Biochemist: The target is a DUF4440 domain-containing protein from Bacillaceae, with this sequence: MDEQLQVKETILQLERSLLEDDTRLSTDAVGNLLTEDFLEHGSSGQSFSKVDIVTNGLDSVDLNIRDFDVRILSEDTVLATFRTCDAASGREQLRSSIWRYQPGGWRMLFHQGTPAE

The starting design is a 93-residue minibinder: QRKLSYAEMTDEQIEERARQIFQAYKQSPNALSLKSLVEQSAESLRASLASEEGIIQALVKVLRLRRDRPKGAALSEEEAELEAFASDHLPMQ

What does the site look like?

Structural biologist: The target offers a hydrophobic patch around Phe48, Ile53, Leu58 and Met108, a polar stretch from Ser43 to Ser47, an acidic loop carrying Asp59 and Asp62, and basic Arg91 and Arg95 on a strand. Every structure and outcome here comes from computation, with no affinity measured.

Biochemist: Take R2P+R66E. Binder Arg2 grazes target Asp22, and binder Arg66 hydrogen-bonds to the backbone of target Ser60. Which way does binding move?

Structural biologist: Downward: predicted binding deteriorates, so the starting design remains the current lead. The variant cannot be placed reliably. Glutamate cannot donate arginine's hydrogen bond and may be repelled by the acidic loop, but the proline could also be responsible.

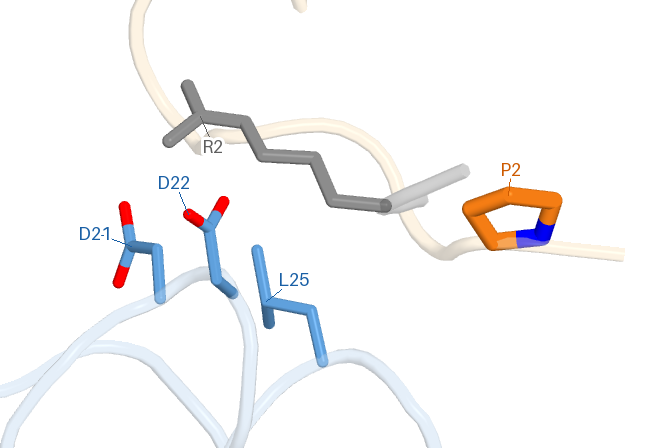
R2P overlaid on the earlier pose near target Asp21, Asp22 and Leu25, with the old side chain gray, the new one orange and target residues blue. Each close-up shows one of several predicted models, with close polar atoms joined by dashes; the text follows the consensus of the predictions, so the two can differ.

Biochemist: Binder Arg17 pairs with target Asp59, binder Pro91 rests on the hydrophobic patch, and the binder's Gln93 backbone hydrogen-bonds to target Arg95. Is R17H+P91R+Q93D harmful or helpful?

Structural biologist: Harmful, the prediction suggests, and the swaps are dropped. No dependable pose emerges, though losing a salt bridge and putting a charge against nonpolar side chains are both plausible costs.

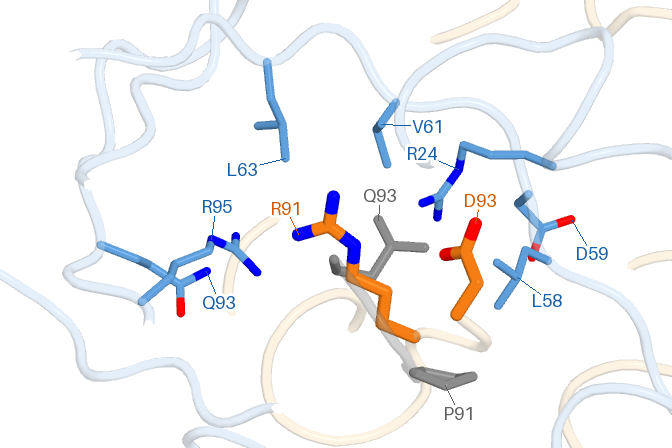
P91R and Q93D overlaid on the earlier pose, with target Arg24, Leu58, Asp59 and Arg95.

Biochemist: Tyr25, in the binder's first helix, lies against target Gln46. Does Y25H enhance binding?

Structural biologist: No, predicted binding is essentially unaltered, and tyrosine stays. Histidine's smaller ring might serve similarly, but its placement is too uncertain to tell.

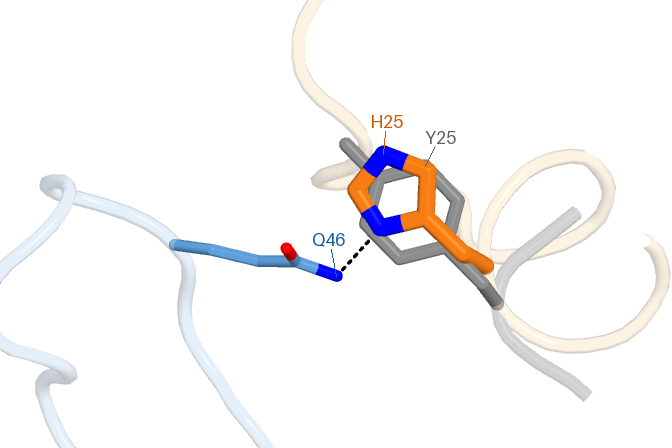
Y25H beside target Gln46.

Biochemist: In the binder, Phe22 of the first helix makes no stable target contact, while His89 of the fifth leans on target Ser44. Where does F22L+H89Q take binding?

Structural biologist: Sharply upward in the prediction, making this the current lead. Binder Leu22 still has no lasting contact, and Gln89 only brushes target Gln46 and Phe48. Elsewhere, binder Arg2 gains target Leu25, binder Tyr25 gains target Ser44, and binder Lys3 replaces Arg17 in bonding to the target's Asn56 backbone. The interface may settle more favorably overall, but neither swap can be credited alone.

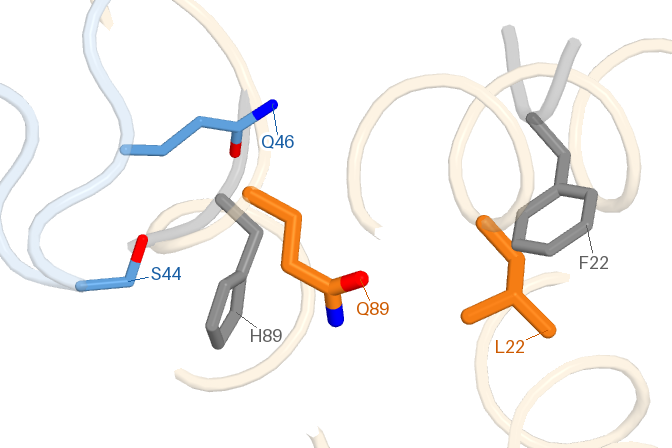
H89Q and F22L with target Ser44 and Gln46.

Biochemist: The binder's Gln1 backbone bonds to target Thr27, its Tyr25 touches target Ser44 and Gln46, and its Asp88 engages target Ser43, Ser44 and Arg91. Does Q1I+Y25M+D88N help or harm?

Structural biologist: Neither, by the prediction, so the current lead stands. Binder Ile1 keeps the backbone bonds, Met25 only skims target Gln46, and binder Asn88 trades the salt bridge with target Arg91 for a hydrogen bond. Preserving most of the polar network probably cushions the change.

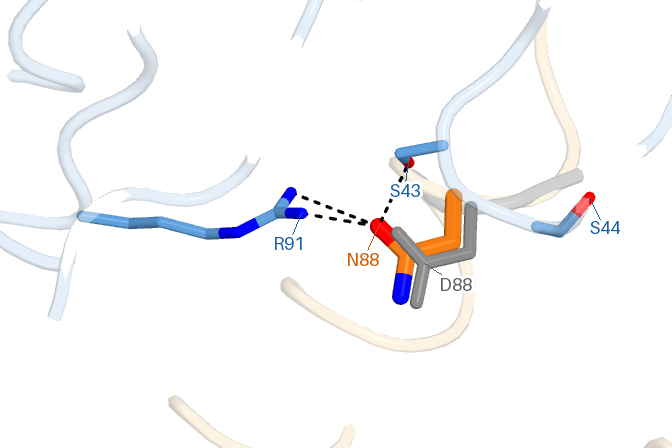
D88N with target Ser43, Ser44 and Arg91.

Biochemist: Binder Ala84, in the fifth helix, meets target Arg91. Met92, in the binder's tail, nestles against target Phe38, Leu58 and Met108. Does A84E+M92F enhance binding?

Structural biologist: No, it greatly reduces predicted binding and is discarded. Binder Glu84 touches target Arg91 without forming a salt bridge. Binder Phe92 additionally reaches target Ile53 and His111, but some contacts with target Ser44 and Gln46 disappear. The rigid ring may fit less comfortably than flexible methionine, although the glutamate could share the blame.

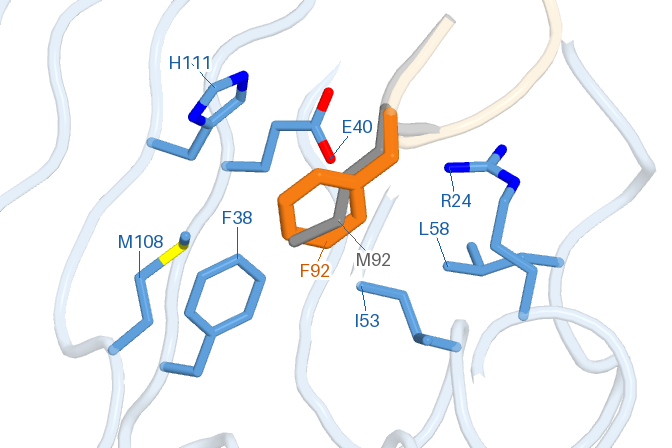
M92F among target Phe38, Ile53, Leu58, Met108 and His111.

Biochemist: In the binder's loops, Lys3 lies against target Leu25 and Gly57 and pairs with Asp59, while the binder's Lys71 grazes target Asp62. Which direction for K3R+K71P?

Structural biologist: No clear change is predicted, and neither swap is kept. Binder Arg3 loses the salt bridge but retains a backbone bond to target Leu25, and binder Pro71 makes no stable contact. Binder Arg17 gains bonds to the backbone of target Asn56 and Gly57, which may compensate.

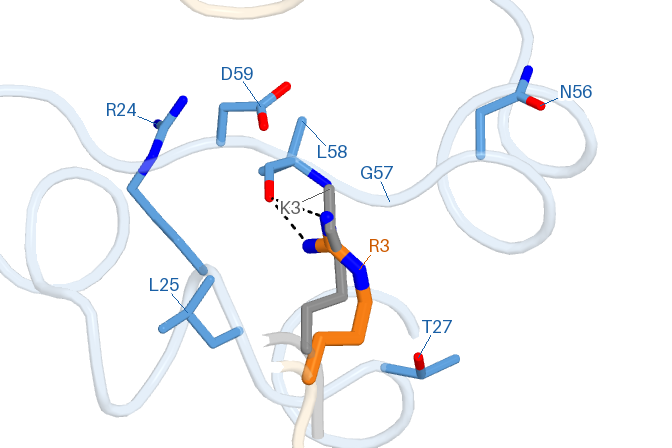
K3R with target Leu25, Gly57, Leu58 and Asp59.

Biochemist: R69K+K71T+Q93R also replaces that Lys71. Binder Arg69 touches target Ala88, and the binder's terminal Gln93 bonds through its backbone to the target's own Gln93 and Arg95. Harmful or helpful?

Structural biologist: Very harmful, as modelled, so the current lead stays. With no trustworthy pose, the cause is open. One possibility is repulsion between the new terminal arginine and target Arg24 or Arg95.

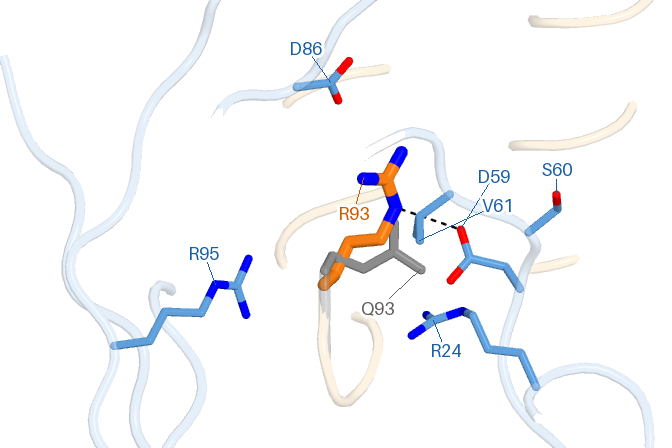
Q93R near target Arg24, Val61 and Arg95.

Biochemist: Binder Leu75 sits in a loop against target Ala88 and Ser89. Does L75F strengthen binding?

Structural biologist: No, computed binding is about the same, and leucine stays. Phenylalanine keeps that packing and the backbone bond to target Ala88, and a few contacts appear elsewhere. These small target residues probably offer a larger ring little extra surface.

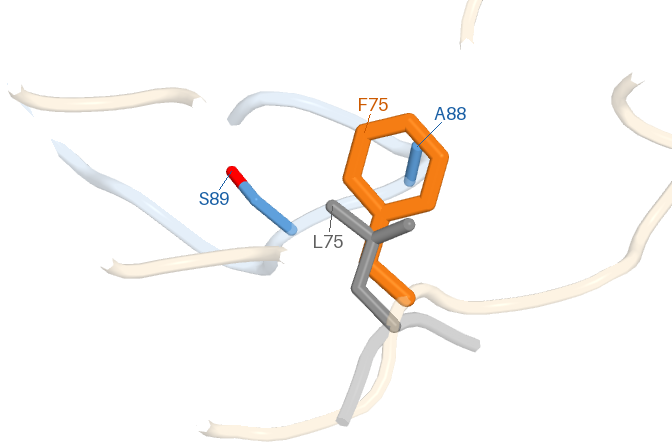
L75F against target Ala88 and Ser89.

Biochemist: Back to binder Lys71, near target Asp62, and binder Gln93, with its backbone bonds to the target's strand. Which way does K71R+Q93M go?

Structural biologist: Downward: modelled binding weakens, and both swaps are dropped. Yet binder Arg71 forms a salt bridge with target Asp62, and binder Met93 enters the hydrophobic patch. It takes the place of binder Met92, which moves toward target Gly42 and Ser43, while binder Leu32 loses its backbone bond to target Ser44. That shift of the tail may cost more than the new contacts repay.

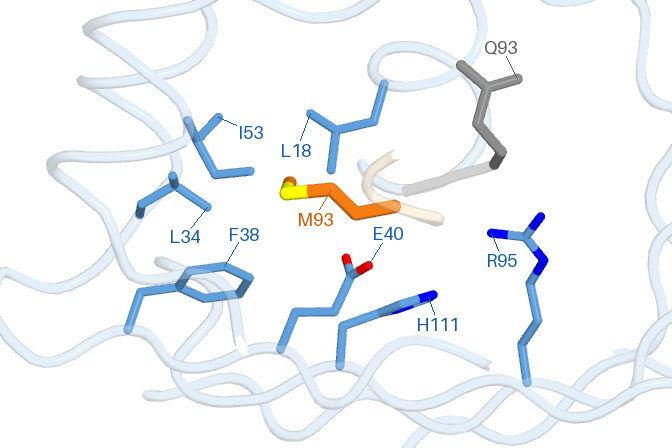
Q93M with the old binder overlaid on the new pose, among target Leu18, Leu34, Phe38 and Ile53.

Biochemist: Glu83, in the binder's fifth helix, has no consistent target contact. Is E83D harmful or helpful?

Structural biologist: Helpful, according to the prediction, and it joins the current lead. Binder Asp83 lies near target Asp86, a like-charge pairing that hardly explains a gain. Binder Gln93 does pick up target Val61, so the benefit may be indirect.

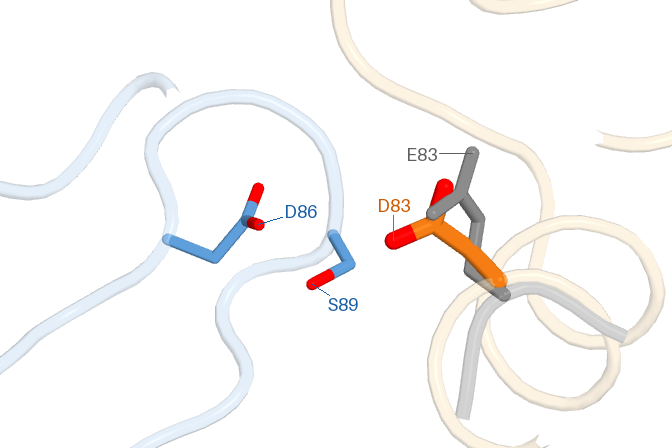
E83D near target Asp86 and Ser89.

Biochemist: K26L+A42P+I56V alters the binder's first helix, a loop and the fourth helix, all at positions without stable target contacts. Does it enhance binding?

Structural biologist: Yes, it enhances predicted binding, and all three swaps carry forward. The new residues make no stable contacts either, so the interface offers no explanation. They might favor the binder's bound shape, for instance through proline stiffening its loop.

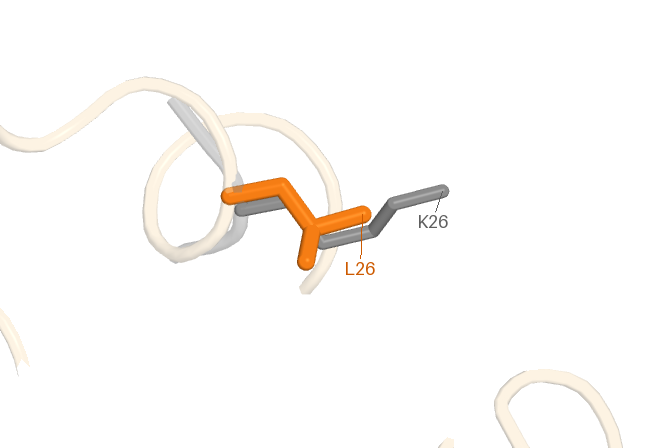
K26L, with no target residue close enough to draw.

Biochemist: Binder Lys3 and Arg17 both form salt bridges with target Asp59. In which direction does K3R+R17L move binding?

Structural biologist: Downward in the prediction, leaving the current lead in place. Binder Arg3 lies along target Gly57 to Asp59 without a salt bridge, and binder Leu17 loses contact. Since K3R is tolerated in the earlier design that retains Arg17, the likely cost is leaving target Asp59 with neither charge pairing.

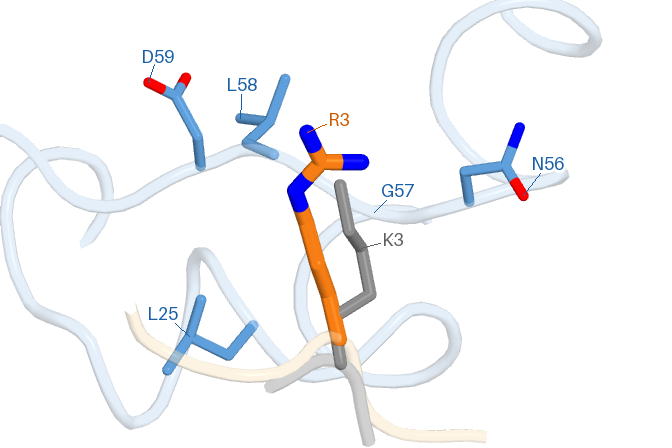
K3R with target Leu25 and Asn56 through Asp59.

Biochemist: Binder Ala31 touches target Gln46, binder Ala74 skims target Ala88, and binder Pro91 sits on target Phe48, Ile53 and Leu58. Does A31Q+A74L+P91Y help or harm?

Structural biologist: It harms predicted binding severely and is set aside. The binder shifts, and its Tyr91 meets target Gln46 and Phe48, abandoning Ile53 and Leu58. Binder Gln31 and Leu74 make only glancing contacts, and Leu32 lets go of target Ser44. All three swaps add bulk, so crowding is plausible, though its source is unresolved.

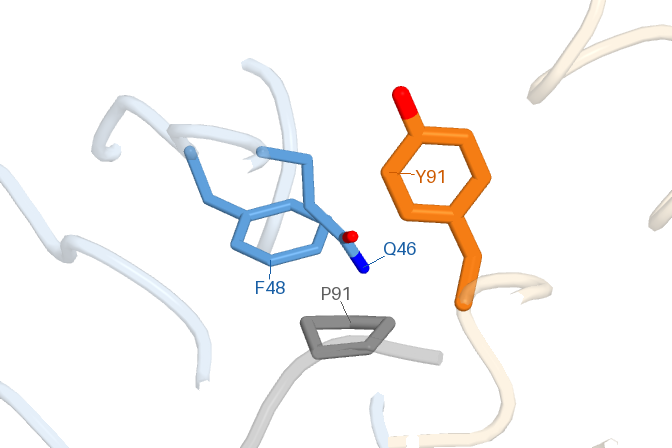
P91Y with the old binder overlaid on the new pose, beside target Gln46 and Phe48.

Biochemist: In the binder's opening loop, Ser5 brushes target Leu25 and Ser60, and binder Tyr6 covers target Asp59 and Ser60. Does S5D+Y6T improve binding?

Structural biologist: No, predicted binding falls steeply, and the current lead holds. Binder Thr6 loses contact, while Asp5 just reaches target Leu25. Threonine is probably too short to replace the ring, and aspartate may be unwelcome near the target's acidic residues.

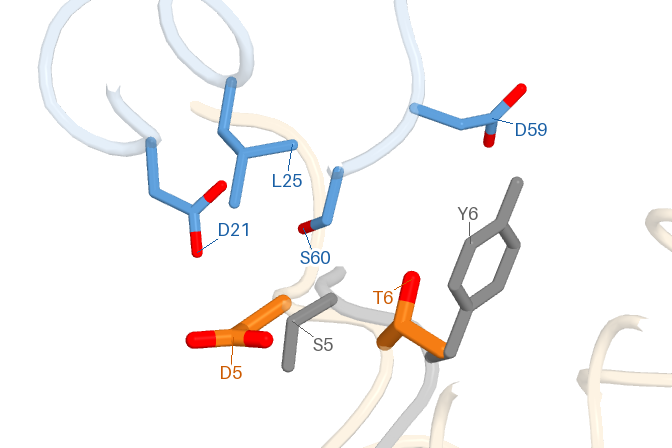
S5D and Y6T with target Asp21, Leu25, Asp59 and Ser60.

Biochemist: Binder Tyr25 still rests on target Ser44 and Gln46. Which way does Y25E send binding?

Structural biologist: Downward: computed binding deteriorates, so tyrosine stays. Glutamate hydrogen-bonds to target Gln46 but leaves Ser44, and binder Ala31 and Leu32 lose contacts along that stretch. Because histidine and methionine appear tolerated in earlier designs, the negative charge is a likelier problem than the missing ring.

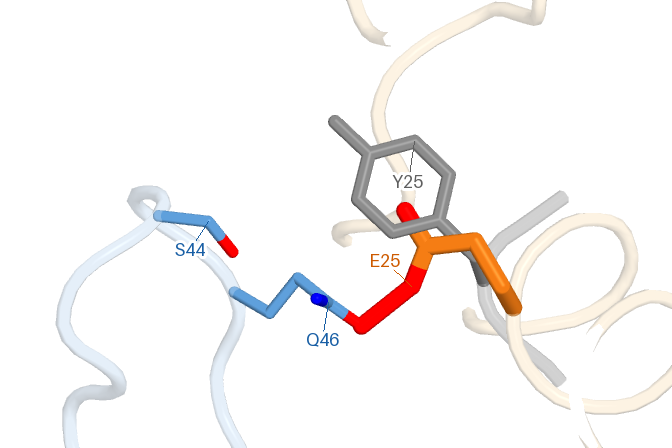
Y25E with target Ser44 and Gln46.

Biochemist: Which design comes out best overall?

Structural biologist: The one carrying F22L+K26L+A42P+I56V+E83D+H89Q. It is predicted to bind far better than the start, with a confidently modelled interface. Its sequence is: QRKLSYAEMTDEQIEERARQILQAYLQSPNALSLKSLVEQSPESLRASLASEEGIVQALVKVLRLRRDRPKGAALSEEEAELDAFASDQLPMQ

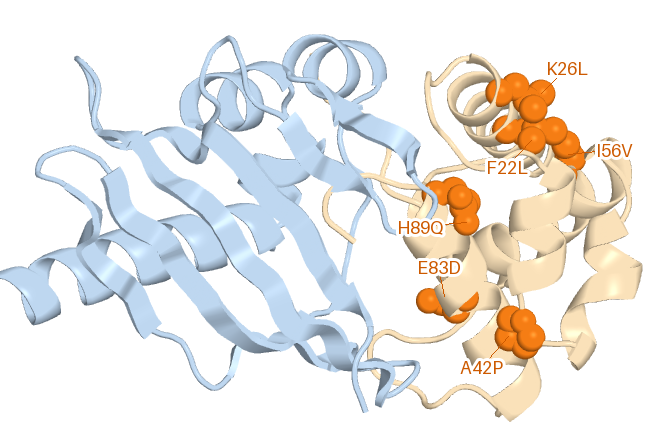
The final complex, with the target pale blue, the binder pale orange and side chains that differ from the start as orange spheres.

Biochemist: So what does this target want from a binder?

Structural biologist: The predictions favor compact Pro91 and flexible Met92 in the binder's tail, covering target Phe38, Phe48, Ile53, Leu58 and Met108. Around target Asp59, they favor positive charge from binder Lys3 and Arg17, with the ring of Tyr6 alongside. Target Ser43 and Arg91 suit a hydrogen-bonding residue at binder position 88, aspartate or apparently asparagine. Target Ser44 and Gln46 are held by the binder's uncharged Tyr25, Ala31, Leu32 and Gln89, the last now hydrogen-bonded to that serine.

They disfavor glutamate at binder position 25 and, judging from combined swaps, bulky or charged replacements in the tail, a competing methionine at its end, and losing both salt bridges to target Asp59. Extra contacts alone do not ensure a predicted gain. The favored designs keep these anchors and mostly change residues that scarcely meet the target.